The target is a CopC domain-containing protein from Hyphomicrobiaceae.

Target sequence: MFIRTLALVMFCLFIGTSHAYAHAKMSKSSPAQGASVKAGLSEIQLGFSKPVRVMLVKVKNTDGKADVRAEFKPSKVFKTKFPFTVTPLAVGAHVVNWTSIAKDGHVMEGELLFKVVE

Starting binder: QDEEDNKMSKEELRRFARQFLPWSRRKYRQAESEEEREDLRGMKEFIIEILRDEGADELIEILLQ

Predicted complex (target, then binder):
């Protein structure tokens, strides 16, 4: 009887641990989260606290609605740093939406927000 | 080197396949453009290639549902 209760507690701890472990968060980026940078930026780097596979990045200029092309190739190798090229960014607020997989198999999503100024 | 040992175990691959499918379906329902749908299809194709390279072909059927 208590073996079932112990298994439930262990299952909850395992789920909670996996959730916390799978929450590899973006750490160091260029531009930094929330930064303002000068116009003409053409490279972005996503950094993560643990090795991940970044599967997709999308970049948008949210103020001007201008299309932004990103040259990103998904990596089959788990890494902590993912540089990629973008068309030179116009002035305005930008968002980078990224999708990654952790080594424990969890899919994670996040955003890098920054502004481009003159 | 440790980079070559940077593979997912079969259990990790199974968990990934089971978690990716509901995530992918949600994103597909929320997609408002064909470009977004194409991006999702591209990620699926990339994951299928990973599963083949890892020898986990049985998990590919999960992703094709």
């Amino acid at each position: 009887m208590f073996i079932r209760t112990l298994a439930l507690v262990m299952f909850c701890l395992f789920i909670g641990t996996s959730h916390a472990y799978a929450h590899a968060k973006m750490s160091k980026s260029s531009p930094a989260q929330g930064a303002s940078v000068k116009a003409g930026l053409s490279e972005i780097q996503l950094g993560f606290s643990k090795p991940v596979r970044v599967m997709l990045v999308k970049v948008k200029n949210t103020d001007g609605k201008a299309d932004v092309r990103a040259e990103f190739k998904p990596s089959k190798v788990f890494k902590t740093k993912f540089p990629f090229t973008v068309t030179p960014l116009a002035v305005g607020a930008h968002v980078v939406n990224w999708t990654s997989i952790a080594k424990d198999g969890h899919v994670m999503e996040g955003e890098l927000l920054f502004k481009v100024v003159e | 080197q440790d980079e070559e040992d940077n593979k997912m175990s079969k259990e990790e691959l199974r968990r990934f396949a089971r978690q990716f499918l509901p995530w992918s379906r949600r994103k597909y329902r929320q997609a408002e453009s064909e470009e977004e749908r194409e991006d999702l299809r591209g990620m699926k194709e990339f994951i299928i290639e990973i599963l083949r390279d890892e020898g986990a072909d049985e998990l590919i059927e999960i992703l094709l549902q």

All structures and binding outcomes here are computational predictions, and none has been measured.

## Trial 1: Asp39 and Met43

Glutamate in place of the binder's Asp39, with aspartate in place of Met43, is predicted to impair binding severely. In the starting design, these second-helix residues meet the target's strands: Asp39 touches Leu56 and forms a salt bridge with Lys58, while Met43 rests on Met55, Leu56 and Thr99. The variant has no reliable pose. Burying a charge on that largely hydrophobic patch could be costly, though either mutation may be responsible.

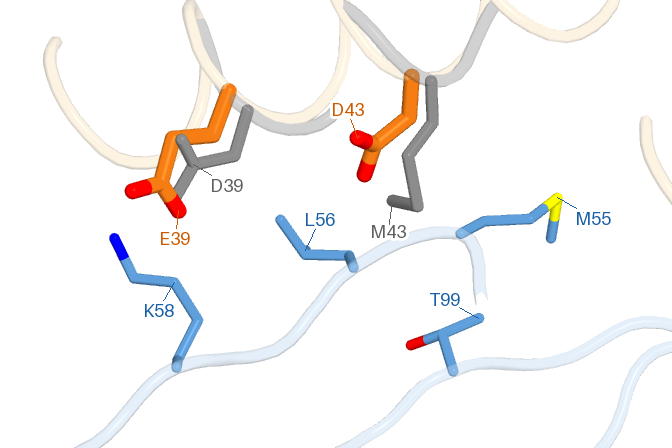
Glu39 and Asp43, overlaid on the earlier pose near target Met55, Leu56, Lys58 and Thr99, with old side chains gray, new ones orange and target residues blue. These views use one predicted model apiece and draw its polar contacts as dashes; the description keeps to bonds found in a majority of the models.

## Trial 2: Asn6 and Lys44

With aspartate in place of Asn6 and arginine in place of Lys44, the binder ranks about the same, so the starting design stays. Asp6 reproduces asparagine's contact with target Phe78, including the hydrogen bond to its backbone, as their similar shapes would suggest. Neither residue at position 44 consistently reaches the target.

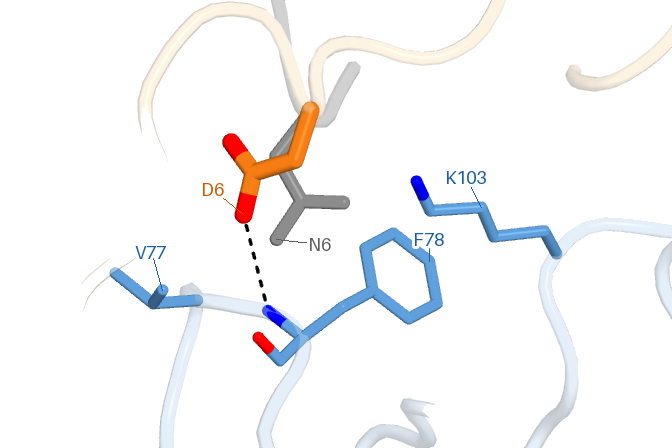
Aspartate in place of Asn6, near target Val77, Phe78 and Lys103.

## Trial 3: Glu12 and Asp53

Arginine in place of Glu12 and asparagine in place of Asp53 are computed to be highly unfavorable. Glu12, on the first helix, lay against target Lys103 and Asp104, and Asp53 paired with target Lys76. No dependable complex emerges. Both mutations remove a negative charge near a lysine, which may explain the loss.

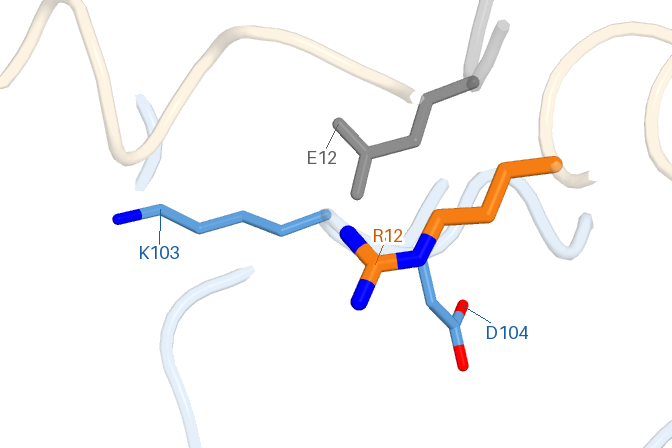
Arginine in place of Glu12, near target Lys103 and Asp104.

## Trial 4: Phe46 and Ile50

The binder ranks worse with aspartate in place of Phe46 and glutamine in place of Ile50. The phenylalanine ring spanned target Met55, Pro74, Ser75 and Lys76, whereas Asp46 reaches only Pro74. Gln50 trades packing against target Arg53 for a hydrogen bond, and binder Asp53 loses its salt bridge. The new bond apparently cannot repay the lost hydrophobic coverage.

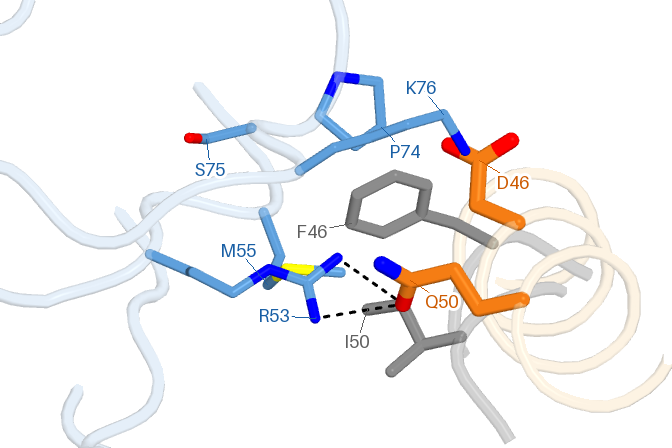
Asp46 and Gln50, near target Arg53, Met55, Pro74 and Lys76.

## Trial 5: Phe20 and Phe46

Isoleucine in place of Phe20, plus methionine in place of Phe46, leaves predicted binding essentially unchanged, and neither is kept. Position 20 shifts from target Val107 to Ile101. Met46 gives up Ser75 and Lys76 but holds Met55 and Pro74, suggesting that a nonaromatic, hydrophobic side chain can serve here.

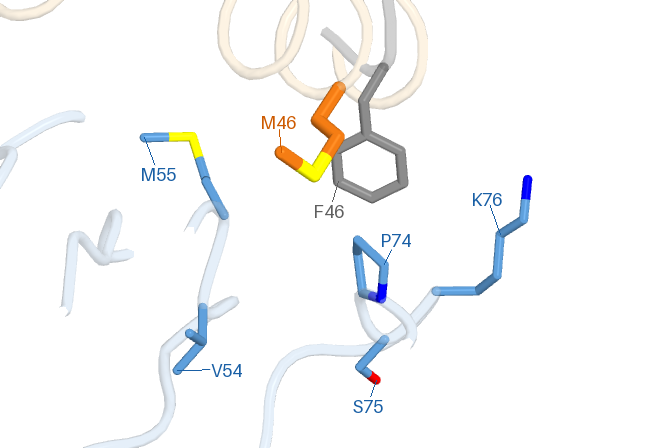
Methionine in place of Phe46, near target Met55, Pro74, Ser75 and Lys76.

## Trial 6: Arg15 and Gln19

Alanine in place of Arg15 and glutamate in place of Gln19 are predicted to improve binding, making this the best design so far. Arg15 hydrogen-bonded to the backbone of target Asp104, and Gln19 to His106. Both bonds disappear: Ala15 only grazes the loop, and Glu19 rests on Gly105. Meanwhile, binder Phe16 picks up Phe78 and Lys103, and Phe20 moves from Val107 to Met55. The first helix may be settling more comfortably, though the credit cannot be divided between the mutations.

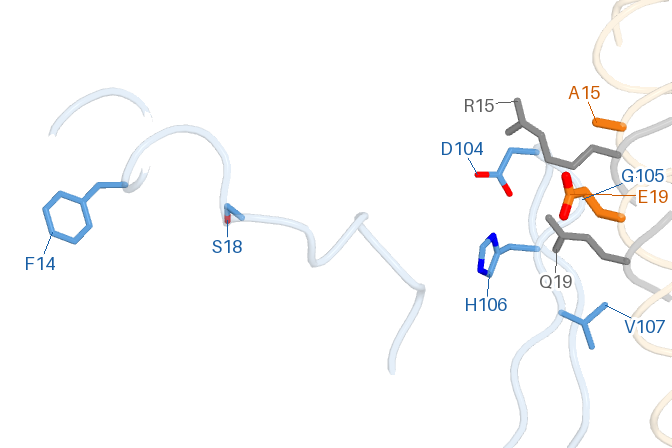
Ala15 and Glu19, near target Asp104, Gly105, His106 and Val107.

## Trial 7: Asn6 and Glu12

Isoleucine in place of Asn6, with glutamine in place of Glu12, ranks far worse than the best design so far. Asn6 touched target Val77 and bonded to the Phe78 backbone, but Ile6 makes no lasting contact. Gln12 scarcely reaches target Lys103, and the backbone at binder Asp5 and Lys7 loses its hydrogen bonds to that lysine. The binder's N-terminal loop seems to loosen.

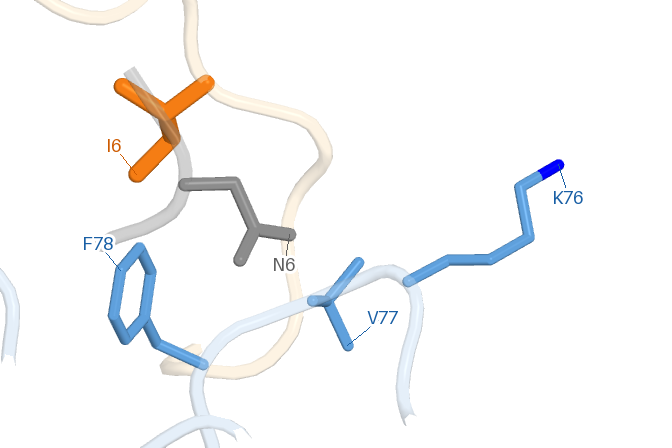
Isoleucine in place of Asn6, near target Lys76, Val77 and Phe78.

## Trial 8: Asn6 and Glu12 again

Leucine in place of Asn6 and tryptophan in place of Glu12 are expected to hurt considerably. Where glutamate touched only Lys103, Trp12 spreads over target Phe78, Ile101 and Lys103 through Gly105, and hydrogen-bonds to the Lys103 backbone. Yet Leu6 disengages, the Asp5 and Lys7 backbone bonds vanish, and binder Phe16 loses Phe78. The large ring may be displacing its neighbors as it gains contacts.

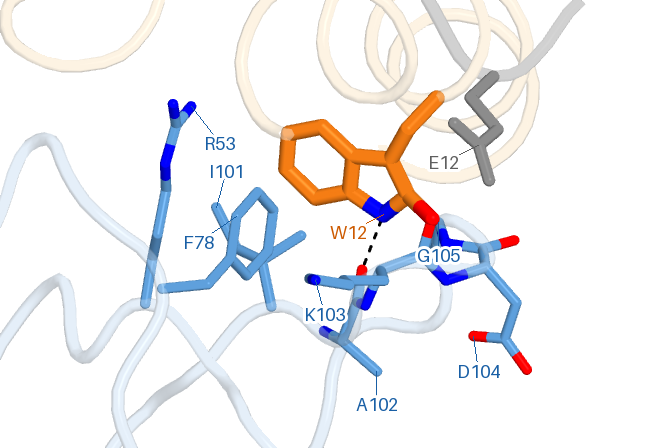
Tryptophan in place of Glu12, near target Phe78, Ile101 and Lys103 through Gly105.

## Trial 9: Asn6 and Phe46

Glutamate in place of Asn6, together with isoleucine in place of Phe46, is computed to be strongly unfavorable. Glu6 leaves target Val77 and Phe78 to form a salt bridge with Lys103, while binder Asp5, Lys7 and Glu12 all lose their hold on that lysine. Ile46 retains only Met55 and Pro74. Since methionine was tolerated with those same partners, the rearranged loop is the likelier cause.

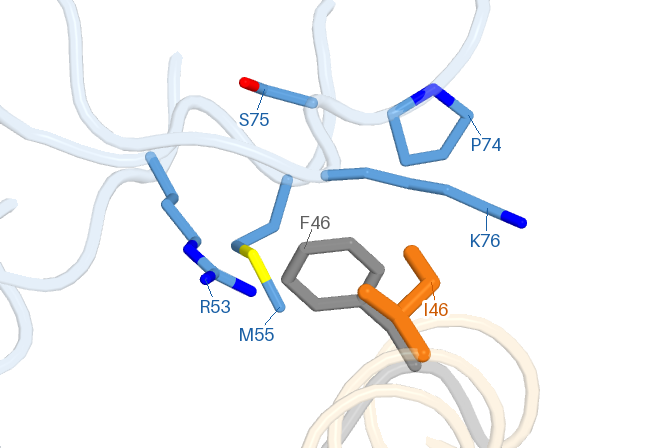
Isoleucine in place of Phe46, near target Arg53, Met55 and Pro74 through Lys76.

## Trial 10: Asp5 and Asp39

A large drop in binding is predicted for leucine in place of Asp5 and tryptophan in place of Asp39. The model cannot place this variant with confidence. Asp5 bonded to target Lys103 through its backbone, which leucine could in principle also do. Tryptophan, however, cannot replace Asp39's salt bridge to Lys58 and may crowd Leu56.

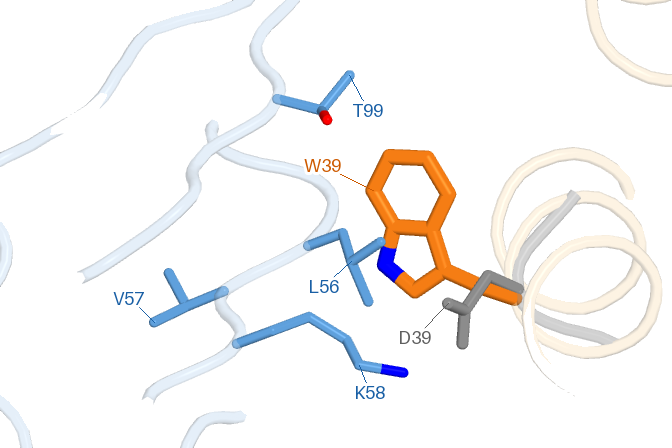
Tryptophan in place of Asp39, overlaid on the earlier pose near target Leu56 and Lys58.

## Trial 11: Asp39 and Glu49

Proline in place of Asp39 and alanine in place of Glu49 rank much worse. The pose becomes uncertain, and the side chains that formed salt bridges with target Lys58 and Lys76, respectively, are gone. Proline also lacks a backbone NH, so it could distort the second helix.

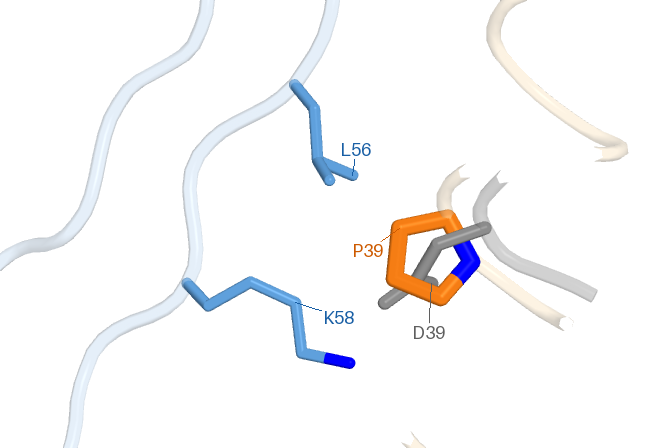
Proline in place of Asp39, overlaid on the earlier pose near target Leu56 and Lys58.

## Trial 12: Glu4 and Asp39

Aspartate in place of Glu4, with histidine in place of Asp39, is predicted to impair binding greatly. Again no trustworthy pose results. The first mutation is conservative, at a position that reached target Lys103 through its backbone. Suspicion therefore falls on histidine, which is bulkier than aspartate and offers Lys58 no negative charge.

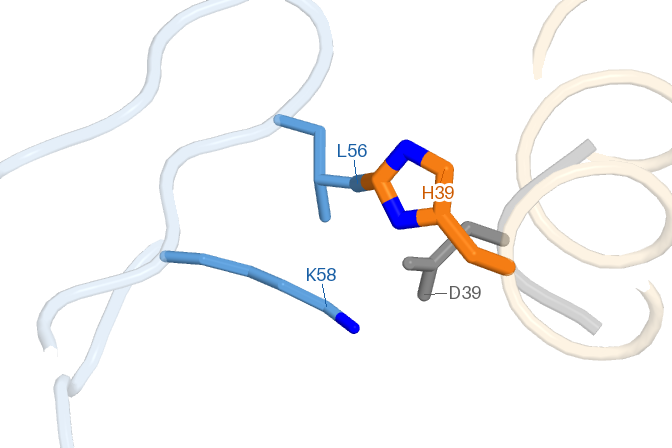
Histidine in place of Asp39, near target Leu56 and Lys58.

## Trial 13: Met43 and Phe46

The combination of glutamate in place of Met43 and tyrosine in place of Phe46 is expected to hurt badly. Both original residues covered target Met55, and the variant finds no convincing position. As in trial 1, an acid at position 43 seems a poor match for Met55 and Leu56, although tyrosine's added hydroxyl could contribute.

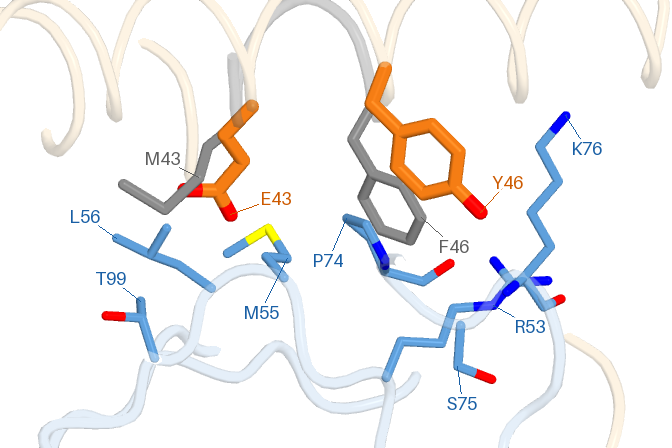
Glu43 and Tyr46, overlaid on the earlier pose near target Met55, Leu56, Pro74 and Thr99.

## Trial 14: Glu35 and Asp53

With histidine in place of Glu35 and glutamate in place of Asp53, the binder ranks far worse. Glu35 formed a salt bridge with target Lys58, and Asp53 with Lys76. The variant's placement is unreliable. Because position 53 keeps its charge, losing the acid beside Lys58 is the simpler explanation, though it is not tested alone.

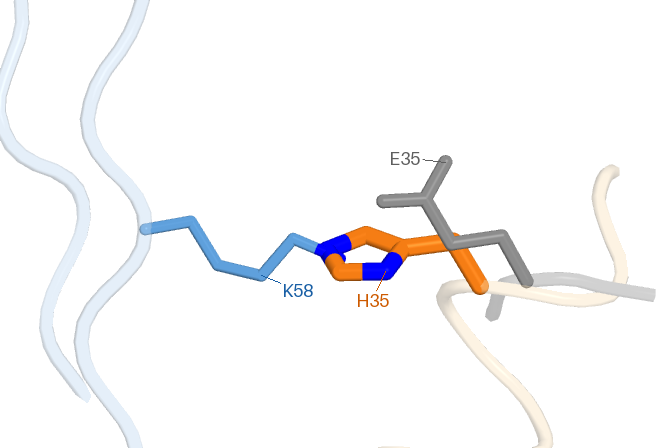
Histidine in place of Glu35, overlaid on the earlier pose near target Lys58.

## Trial 15: Phe16 and Glu19

Valine in place of Phe16 and glycine in place of Glu19 are computed to be favorable, and both join the best design so far. Phe16 touched target Phe78, Ile101, Lys103 and Gly105, but Val16 keeps only Ile101. Gly19 merely brushes Gly105 and Val107, while binder Ala15 now rests on Asp104. The hydrogen bonds from binder Asp5, Asn6 and Lys7 also go, so they appear dispensable in this design. The contacts do not readily explain the gain, but smaller side chains may let the helix fit the target's loop better.

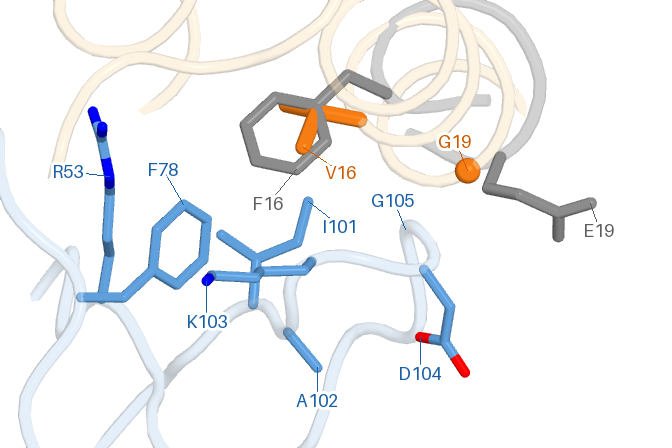
Val16 and Gly19, near target Phe78, Ile101 and Lys103 through Gly105.

## Trial 16: Glu12 and Glu35

Aspartate in place of Glu12, plus isoleucine in place of Glu35, is predicted to impair binding. The shorter Asp12 hardly reaches target Lys103, and Ile35 trades a salt bridge for a glancing contact with Lys58. Reach may therefore matter at one position and charge at the other.

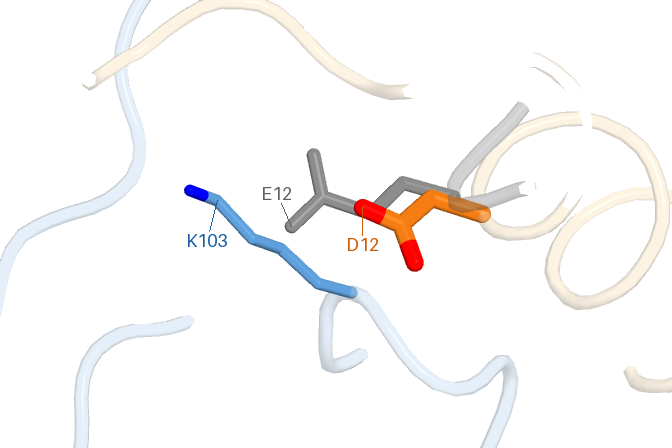
Aspartate in place of Glu12, near target Lys103.

## Trial 17: Ala15 and Val16

Glutamate in place of Ala15 and leucine in place of Val16 are computed to be roughly neutral and are not carried forward. Position 15 still touches target Asp104, and position 16 still touches Ile101. Binder Met8 gains contact with Lys103 as Glu12 loses it. There seems to be some latitude in side-chain size here.

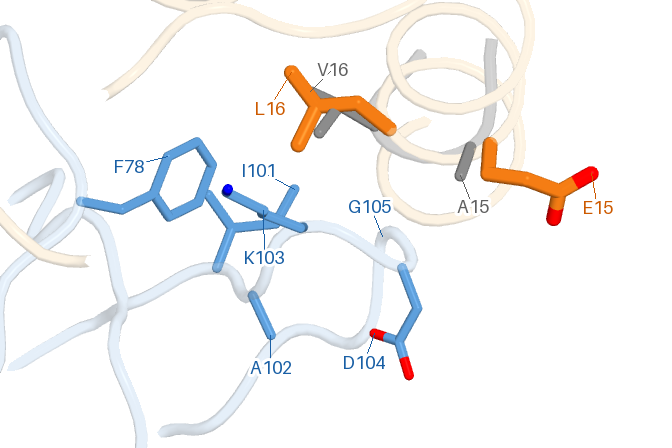
Glu15 and Leu16, near target Ile101, Lys103 and Asp104.

## Trial 18: Phe46 and Glu49

Isoleucine in place of Phe46, now with glutamine in place of Glu49, is expected to help, and this becomes the best design so far. Ile46 holds target Met55 and Pro74 while releasing Arg53 and Ser75. Glu49 was only skimming Lys76, and Gln49 makes no persistent contact. Binder Asp53 loses its bridge to Lys76, but Met8 and Val16 gain contact with Lys103, perhaps reflecting a better overall fit. The result also suggests that Ile46 was not the main problem in trial 9.

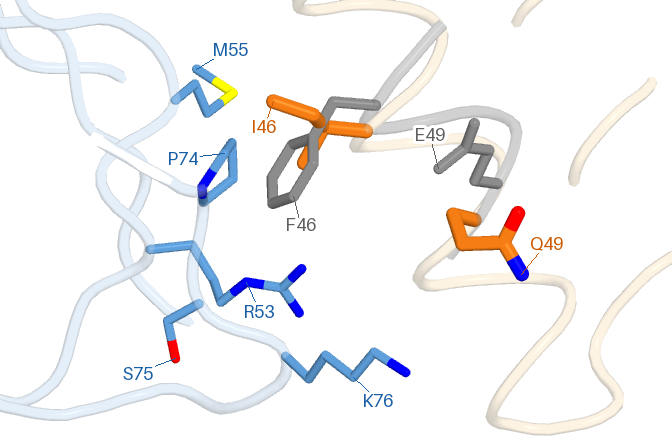
Ile46 and Gln49, near target Arg53, Met55, Pro74 and Lys76.

## Trial 19: Glu12 and Asp39

Leucine in place of Glu12 and phenylalanine in place of Asp39 rank far worse. No credible pose remains. Hydrophobic residues replace the acids that faced target Lys103 and Lys58, plausibly leaving those positive charges poorly matched.

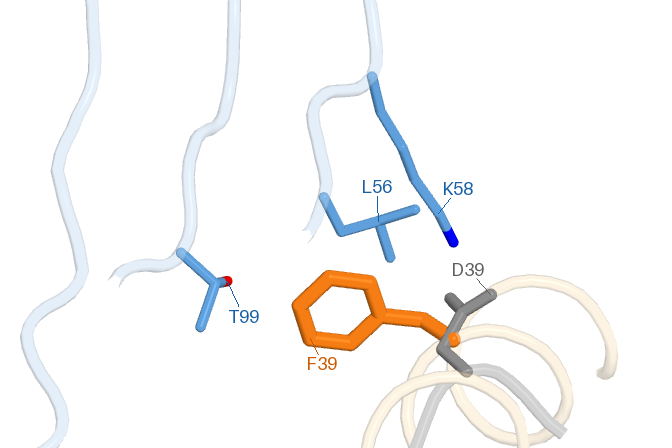
Phenylalanine in place of Asp39, near target Leu56, Lys58 and Thr99.

## What this target wants

The best design overall comes from trial 18. It carries Ala15, Val16, Gly19, Ile46 and Gln49, ranks far better than the start, and has a confidently predicted interface.

Final binder: QDEEDNKMSKEELRAVARGFLPWSRRKYRQAESEEEREDLRGMKEIIIQILRDEGADELIEILLQ

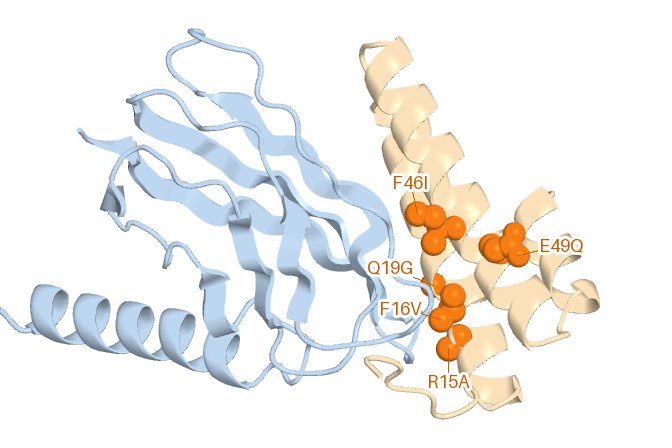
The final complex, with the target pale blue, the binder pale orange and side chains that differ from the start as orange spheres.

The predictions favor a hydrophobic center, with binder Phe20, Met43, Ile46 and Ile47 covering target Met55, and Met43 also reaching Leu56 and Thr99. Position 46 needs no aromatic ring, but variants with acids at 43 or 46 rank worse. On the first helix, modest side chains at 15, 16 and 19 suit the stretch from target Ile101 to Val107, with position 16 staying hydrophobic.

Around that center, the predictions favor keeping binder Glu35 and Asp39 paired with target Lys58, and Glu12 beside Lys103. Every variant altering one of these ranks worse, even with another acid, although each carries a second mutation. Binder Trp23 against target Thr99, Val107 and Glu109, and Lys27 paired with Glu109, also carry the modelled interface but are never varied.

At binder position 6, the predictions favor short, polar asparagine or aspartate over larger replacements. They also caution against bulk at 12 or 39, and against adding contacts for their own sake, since every improvement here comes with smaller side chains and gives up some earlier interactions.